# An antibody Fv against a Streptomyces nuclear transport factor 2 family protein

Target sequence: MKHIEDILRLQALVSRFARAVDTRDHEALTTIFTPDVTMELGADIRIDGREKLAGMLRDDLMWATTMHSMANVLAEPEGDGATVHANVTAVHVSRAGTGEHFDLGARYTFTAVRTDGSWQLSRIAIEPVWRTGDDQGMHED

Starting Fv: VH: EVQLVQSGAEVKKPGSSVKVSCKASGYTFTDYYLHWVRQAPGQGLEWIGEIDPKKGKTKYNQKFKDRATLTVDKSTSTAYMELSSLRSEDTAVYYCARLFPFFDIEFLLVWGQGTLVTVSS VL: DIQMTQSPSSVSASVGDRVTITCKASQSVRTRLAWYQQKPGKSPKLLIYKHDVRRSGVPSRFSDSGSGTDFTLTISSLQPEDFATYFCQQGYSSPLTFGGGTKVEIK

Computed backbone of the complex, before any changes:
Amino acid sequence: MKHIEDILRLQALVSRFARAVDTRDHEALTTIFTPDVTMELGADIRIDGREKLAGMLRDDLMWATTMHSMANVLAEPEGDGATVHANVTAVHVSRAGTGEHFDLGARYTFTAVRTDGSWQLSRIAIEPVWRTGDDQGMHED
Amino acid sequence: EVQLVQSGAEVKKPGSSVKVSCKASGYTFTDYYLHWVRQAPGQGLEWIGEIDPKKGKTKYNQKFKDRATLTVDKSTSTAYMELSSLRSEDTAVYYCARLFPFFDIEFLLVWGQGTLVTVSS
Amino acid sequence: DIQMTQSPSSVSASVGDRVTITCKASQSVRTRLAWYQQKPGKSPKLLIYKHDVRRSGVPSRFSDSGSGTDFTLTISSLQPEDFATYFCQQGYSSPLTFGGGTKVEIK
Repeated sequence: MKHIEDILRLQALVSRFARAVDTRDHEALTTIFTPDVTMELGADIRIDGREKLAGMLRDDLMWATTMHSMANVLAEPEGDGATVHANVTAVHVSRAGTGEHFDLGARYTFTAVRTDGSWQLSRIAIEPVWRTGDDQGMHED
Repeated sequence: EVQLVQSGAEVKKPGSSVKVSCKASGYTFTDYYLHWVRQAPGQGLEWIGEIDPKKGKTKYNQKFKDRATLTVDKSTSTAYMELSSLRSEDTAVYYCARLFPFFDIEFLLVWGQGTLVTVSS
Repeated sequence: DIQMTQSPSSVSASVGDRVTITCKASQSVRTRLAWYQQKPGKSPKLLIYKHDVRRSGVPSRFSDSGSGTDFTLTISSLQPEDFATYFCQQGYSSPLTFGGGTKVEIK
């Protein structure tokens, strides 16, 4: 009963993360993250701290919008900790209004902790796998 | 371990061409853009251009558009930068670098060791 | 093209000093600015961008601030390994452009 409930809550947690990123919802992100949350981009880039991470994910997007699709979500709760795996496709829509987009495929590994009955993300590890479309991040303007 | 290993130093005369190689290892070559940047002695860095190894699509700094050619050989995981009509101000260390395109942010994370090209008469 | 103006061009400092380097863009680059460290004879090494997004292994004594056109890299307590040349780079618009560099030298 609690194991199945934890799985459902953890699946909802990563869905809320994706929605908060795509809608640039800073308040939702600060609710989802522990104070000491980390994000790792491959082996080489690390962001530490809830305020820094939530601020970065809200600010200065080059794209008109994004859409992060969480697939093959595997939630593995164990006590007050959990690991959640997901295959993520992130679509980045051009500001030019032409329907052009740039897509990134990655494997995400989340670590979550439960405090007072609520799950929060304490770690997000992102391993890029593939990309396609026009790379507009550093582009012609 | 991700590595970019470049060809050795070259001495060239004005008006000639140079072709610098950059061999990649430790990752899937076609999944990451490669950039070329140069640094004249005692000077800052100057972006030459980029290439998508998967499609061969290139973009050049307008300053180099007529003289620079970026190519790849997928079978050897090697990128090339050719600069023609060399002048003395082209004397520089030439770097290849791998992009890290994540969260709409493109930064040069992995750099080759650099190739000194000296243009002298 | 976006010009990046970096100052000072050099600074002499002692171990333990606080060092501040500034970078000014000719037009807004939002928050898309990176800082690189380069030691003599070596390739540039990415340090930090976008308010403390760090390459793994970069010490907390390095921090950055600013947005739009005015940016600052701070080394809060200079260590022997920090004597190097530092460059800013904007990643907002093609072509990529770099500051002219700041050489941090031992006094």

The site on this nuclear transport factor 2 family protein includes hydrophobic strand residues (Leu41, Leu104, Ile126), a strand edge around Asp44, a helix bearing Lys52 and Met56, and an acidic loop from Gly133 to Asp141. Binder residues are marked HC (heavy chain) or LC (light chain), and numbering is sequential along each chain. All structures and outcomes here are computed predictions that have not been checked by experiment.

Each trial modifies the parent sequence, meaning the best design so far.

## CDR-H3 and the strand edge

What happens on changing HC Glu106 to Ser?

Prediction: The replacement is beneficial and is carried forward. The glutamate rests against target Met138, whereas the serine has no steady contact at this stage. Elsewhere, HC Asp31 gains a backbone hydrogen bond to target Gln136, and HC Phe103 reaches target Ile126. Removing a negative charge near an acidic loop may let the heavy chain settle more closely.

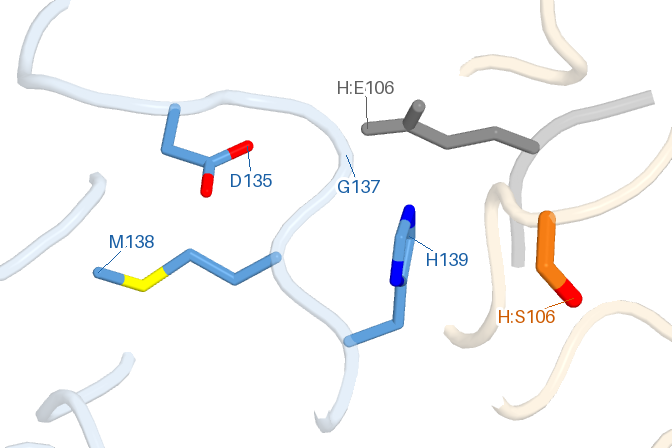
HC Glu106 to Ser, with the old side chain gray, the new one orange, and target Asp135, Gly137, Met138 and His139 blue. Here and below, any dashes link polar atoms that lie close in one sampled model; some don't hold up in repeat predictions, and the text doesn't count them.

How does LC Val53 to Ala fare?

Prediction: It ranks higher and is kept. Alanine retains valine's contact with target Ile47 but gives up target Met56. LC Tyr49 now meets target Ile45, while the new HC Asp31 bond disappears. A smaller side chain may fit more easily between strand and helix.

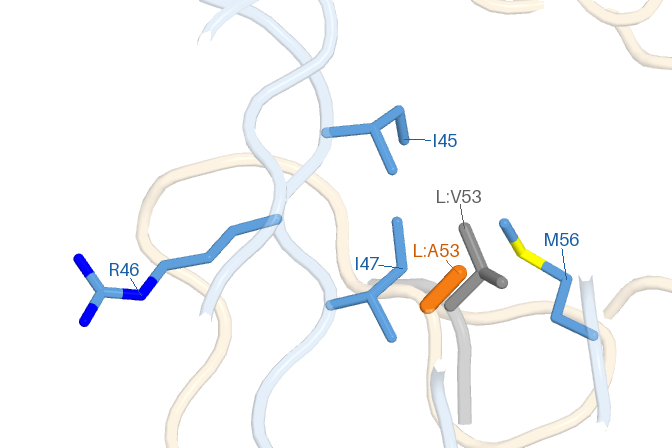
LC Val53 to Ala beside target Ile45, Arg46, Ile47 and Met56.

What follows from combining HC Lys59 to Asp, LC Asp52 to Thr and LC Ser56 to Gly?

Prediction: The design ranks far lower, and the parent sequence stays. No reliable pose emerges, so only the old contacts offer clues. LC Asp52 forms a salt bridge with target Lys52, LC Ser56 hydrogen-bonds to the backbone of target Ala43 and Asp44, and HC Lys59 grazes target His139. A lost charge pair, a more flexible backbone or an added acid near the acidic loop could each contribute.

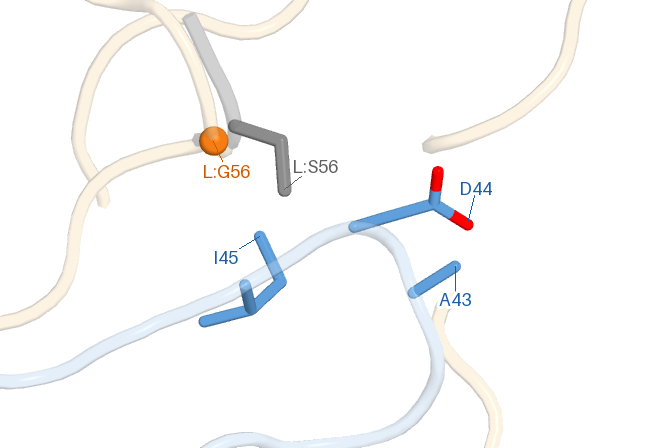
LC Ser56 to Gly beside target Ala43, Asp44 and Ile45.

What does HC Pro101 to Phe do?

Prediction: Predicted affinity decreases, so proline stays. Proline lies against target Pro128, while phenylalanine reaches target Trp63, Phe102 and Gln136. Contacts shift elsewhere too: HC Tyr33 leaves target Asp135, and HC Phe107 takes over from LC Tyr49 at target Ile45. This version of CDR-H3 may accommodate the ring only at its neighbours' expense.

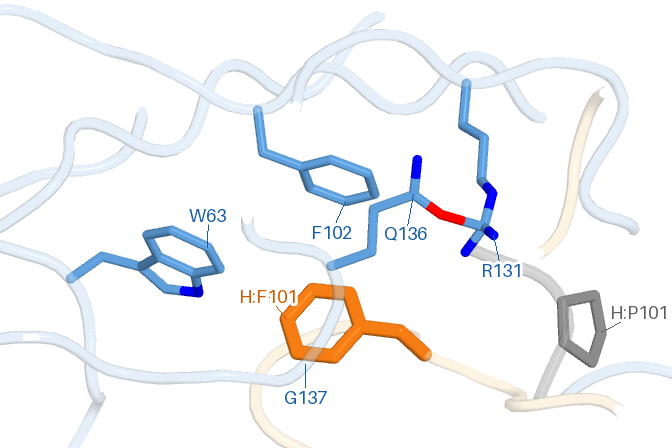
HC Pro101 to Phe, with the old binder overlaid on the new pose, near target Trp63, Phe102 and Gln136.

## The helix and the acidic loop

What comes of pairing LC Arg30 to Gly with LC His51 to Tyr?

Prediction: Predicted affinity increases, and both are kept. The arginine only brushes target Leu61, and glycine has no steady partner. Tyrosine preserves histidine's packing against target Lys52, Gly55 and Met56 and its hydrogen bond to Asp59, adding packing on target Asp59 and a hydrogen bond to Arg58. Fuller coverage of the helix is a plausible cause, though the trial does not separate the replacements.

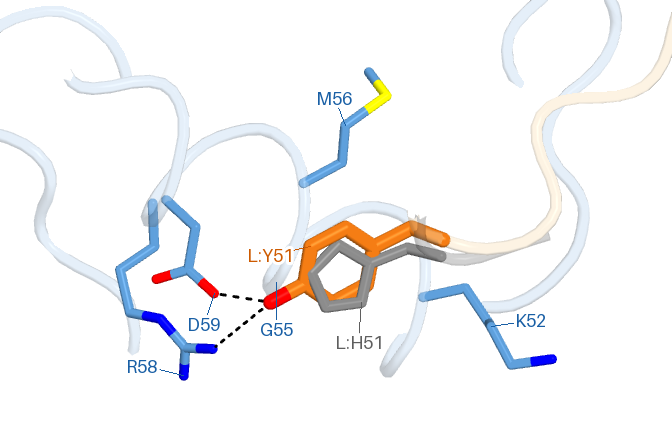
LC His51 to Tyr beside target Lys52, Gly55, Met56, Arg58 and Asp59.

How do HC Asp52 to Asn and LC Gly91 to Leu perform together?

Prediction: The pair is beneficial and joins the parent sequence. Asparagine turns a like-charge encounter with target Asp134 into a hydrogen bond, while leucine only skims target Met138 and His139. The pose shifts, with HC Glu50 gaining a hydrogen bond to target His139 and HC Lys59 losing its salt bridge to target Glu140. Relief of repulsion may explain the gain, but leucine could also contribute.

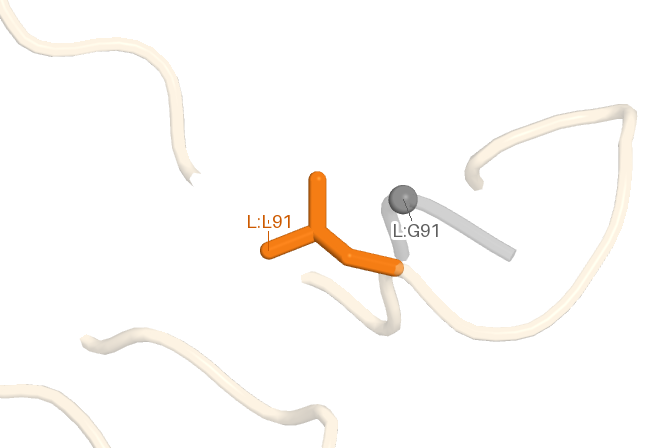
LC Gly91 to Leu, with no target residue near enough to be drawn.

What is the effect of HC Asn52 to Arg?

Prediction: It ranks lower, and asparagine remains. The hydrogen bond to target Asp134 becomes a salt bridge, which looks attractive, so the contacts do not explain the result. Confining a long, charged side chain may cost more than the pairing returns.

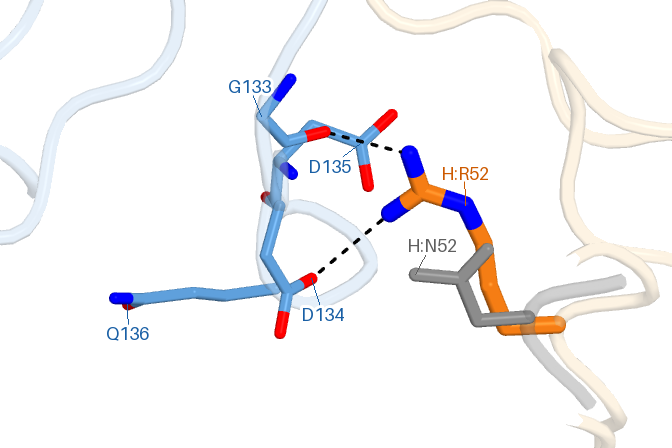
HC Asn52 to Arg beside target Gly133, Asp134, Asp135 and Gln136.

## Around target Met56 and Trp63

What results from HC Leu99 to Pro, HC Pro101 to Phe and HC Ile105 to Met?

Prediction: The combination ranks higher and is carried forward. Proline gives up leucine's contacts with target Gly137 and Met138. HC Phe101 keeps target Met138 and trades Arg131 for the aromatic target residues Trp63, His92 and Phe102. Methionine, like isoleucine, touches target Met56, now joined by HC Phe103. Since HC Pro101 to Phe alone ranks lower in an earlier parent sequence, its value seems to depend on context, perhaps on a loop reshaped by HC Pro99.

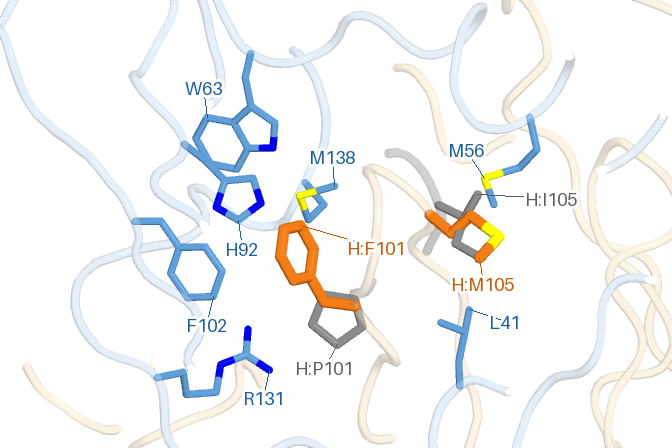
HC Pro101 to Phe and HC Ile105 to Met among target Met56, Trp63, His92, Phe102 and Met138.

What about LC Lys50 to Tyr with LC Asp52 to Glu?

Prediction: The pair is neutral and is not adopted. Lysine's faint contact with target Met56 disappears, and tyrosine finds no steady partner. Glutamate reproduces aspartate's packing and salt bridge with target Lys52, suggesting that either acid serves.

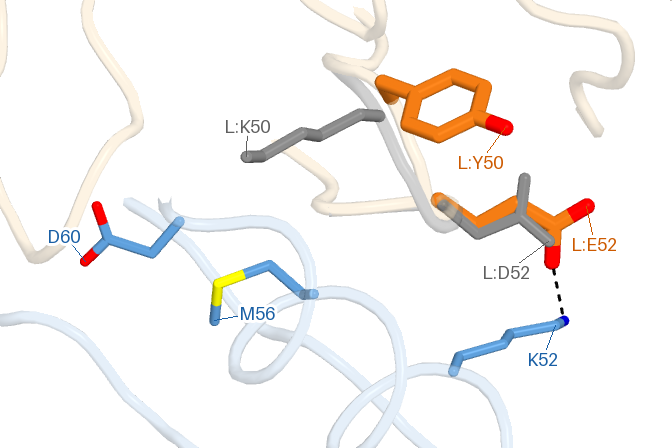
LC Asp52 to Glu and LC Lys50 to Tyr near target Lys52, Met56 and Asp60.

How does the design respond to LC Tyr51 to Thr?

Prediction: The replacement is deleterious, so tyrosine stays. The ring spans target Lys52, Gly55, Met56 and Asp59, whereas threonine hardly reaches Lys52 and loses the hydrogen bond to Asp59. Neighbouring LC Asp52 also loses its salt bridge. Threonine has a hydroxyl too, but appears too short to cover the helix.

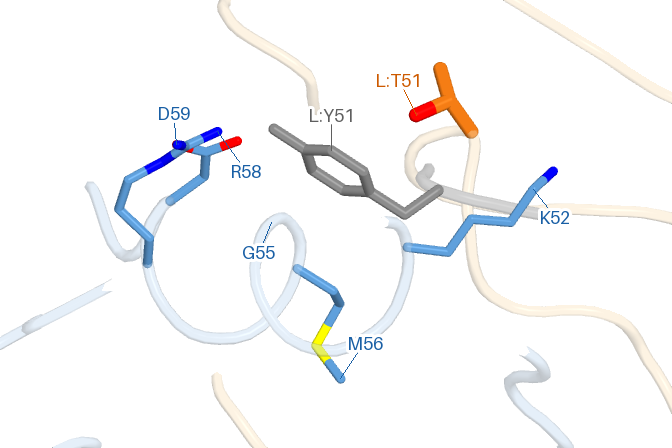
LC Tyr51 to Thr beside target Lys52, Gly55, Met56, Arg58 and Asp59.

## CDR-H1 and the hydrophobic core of the site

What changes with HC Asp31 to Glu?

Prediction: The design ranks about the same, and the parent sequence stands. Both residues lie against target Arg131 and make a backbone hydrogen bond with it, an interaction that probably depends little on side-chain length.

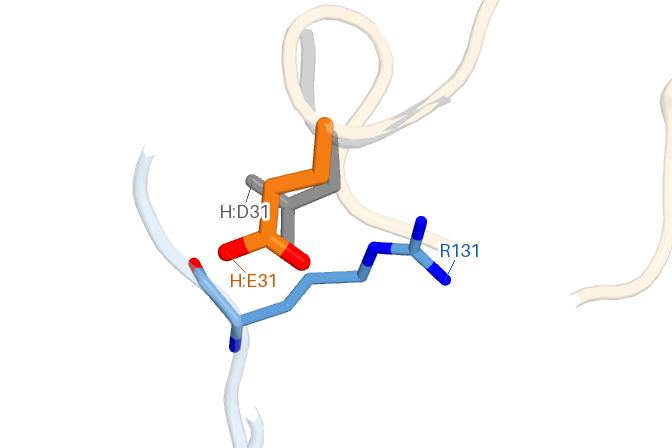
HC Asp31 to Glu beside target Arg131.

Where do HC Tyr33 to Gly, HC Asp104 to Thr and LC Tyr49 to Asn lead?

Prediction: Predicted affinity decreases, and none is kept. Glycine forfeits tyrosine's hydrogen bond to target Asp134 and its packing from Asp134 through Gly137. HC Lys57 also loses its salt bridge to target Asp134. Threonine removes a like charge near target Asp60 but makes only glancing contact, and neither residue at LC position 49 steadily touches the target. Losing HC Tyr33 is the likeliest cause, though it is not tested alone.

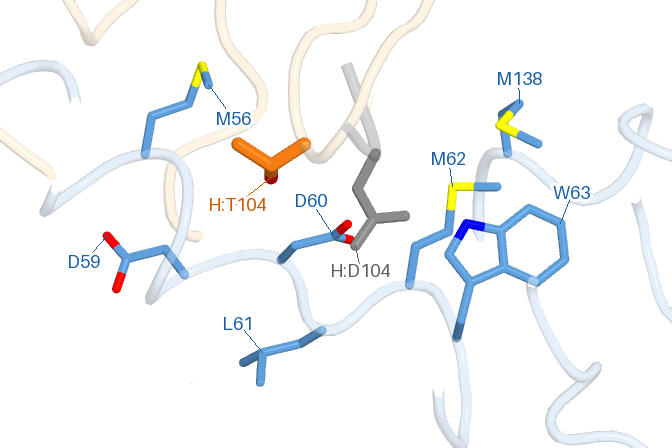
HC Asp104 to Thr near target Met56, Asp59, Asp60 and Met62.

What happens with HC Phe103 to Leu and LC Arg55 to Asp?

Prediction: The pair is strongly deleterious and is dropped. Phenylalanine nestles among target Val21, Met39, Leu41, Met56, Leu57, His68 and Ile126. Leucine reaches only Met39 and Leu57, probably underfilling this pocket. LC position 55 stays at the fringe of target Asp44 and Ile45, although reversing its charge near an acid may also matter.

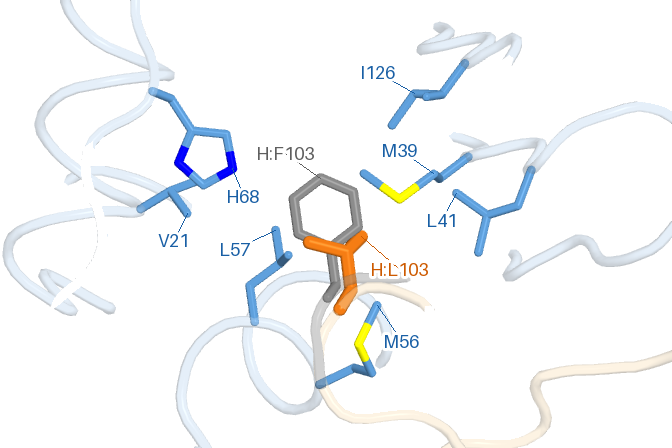
HC Phe103 to Leu among target Val21, Met39, Leu41, Met56, Leu57, His68 and Ile126.

How do HC Phe100 to Trp and LC Leu91 to Gln fare?

Prediction: Predicted affinity decreases sharply, and neither is kept. Tryptophan retains target Leu41 and Ile45 but loses Asp44, while glutamine, like leucine, only brushes target Met138 and His139. HC Phe101 gains contacts, but HC Tyr32 loses its hydrogen bond to target Arg131 and HC Tyr33 its packing on target Asp134 and Gly137. The larger ring may displace the heavy-chain loops, though glutamine's share is unknown.

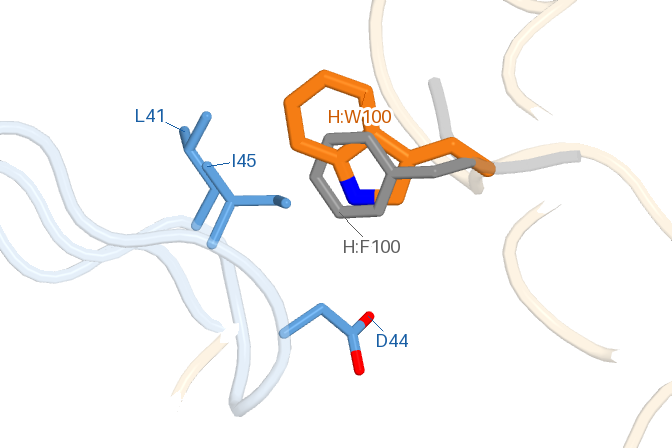
HC Phe100 to Trp beside target Leu41, Asp44 and Ile45.

## The whole interface

The best design ranks far higher than the start. Its HC carries Asp52 to Asn, Leu99 to Pro, Pro101 to Phe, Ile105 to Met and Glu106 to Ser. Its LC carries Arg30 to Gly, His51 to Tyr, Val53 to Ala and Gly91 to Leu.

Final Fv: VH: EVQLVQSGAEVKKPGSSVKVSCKASGYTFTDYYLHWVRQAPGQGLEWIGEINPKKGKTKYNQKFKDRATLTVDKSTSTAYMELSSLRSEDTAVYYCARPFFFFDMSFLLVWGQGTLVTVSS VL: DIQMTQSPSSVSASVGDRVTITCKASQSVGTRLAWYQQKPGKSPKLLIYKYDARRSGVPSRFSDSGSGTDFTLTISSLQPEDFATYFCQQLYSSPLTFGGGTKVEIK

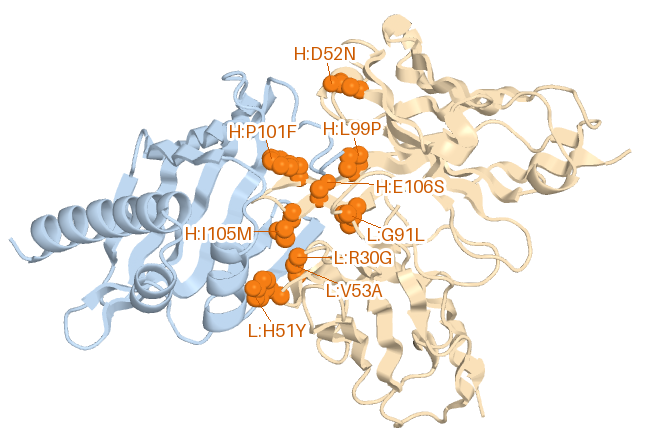
The final complex, with the target pale blue, the binder pale orange and side chains that differ from the start as orange spheres.

The predictions favor an aromatic CDR-H3, with HC Phe100, Phe102 and Phe103 against the target's hydrophobic strands, and HC Phe101 in a suitable sequence context. Around this core, they favor LC Tyr51 across the helix, an acid at LC position 52 facing target Lys52, and HC Tyr33 along the acidic loop. LC Arg54 and Ser56 hold the strand edge through backbone hydrogen bonds.

Small side chains suit HC position 106 and LC position 53, and neutral asparagine suits HC position 52. The predictions argue against shrinking the contacting aromatics or assuming that a new salt bridge will help, and, less directly, against enlarging HC Phe100 or adding acids beside the acidic loop.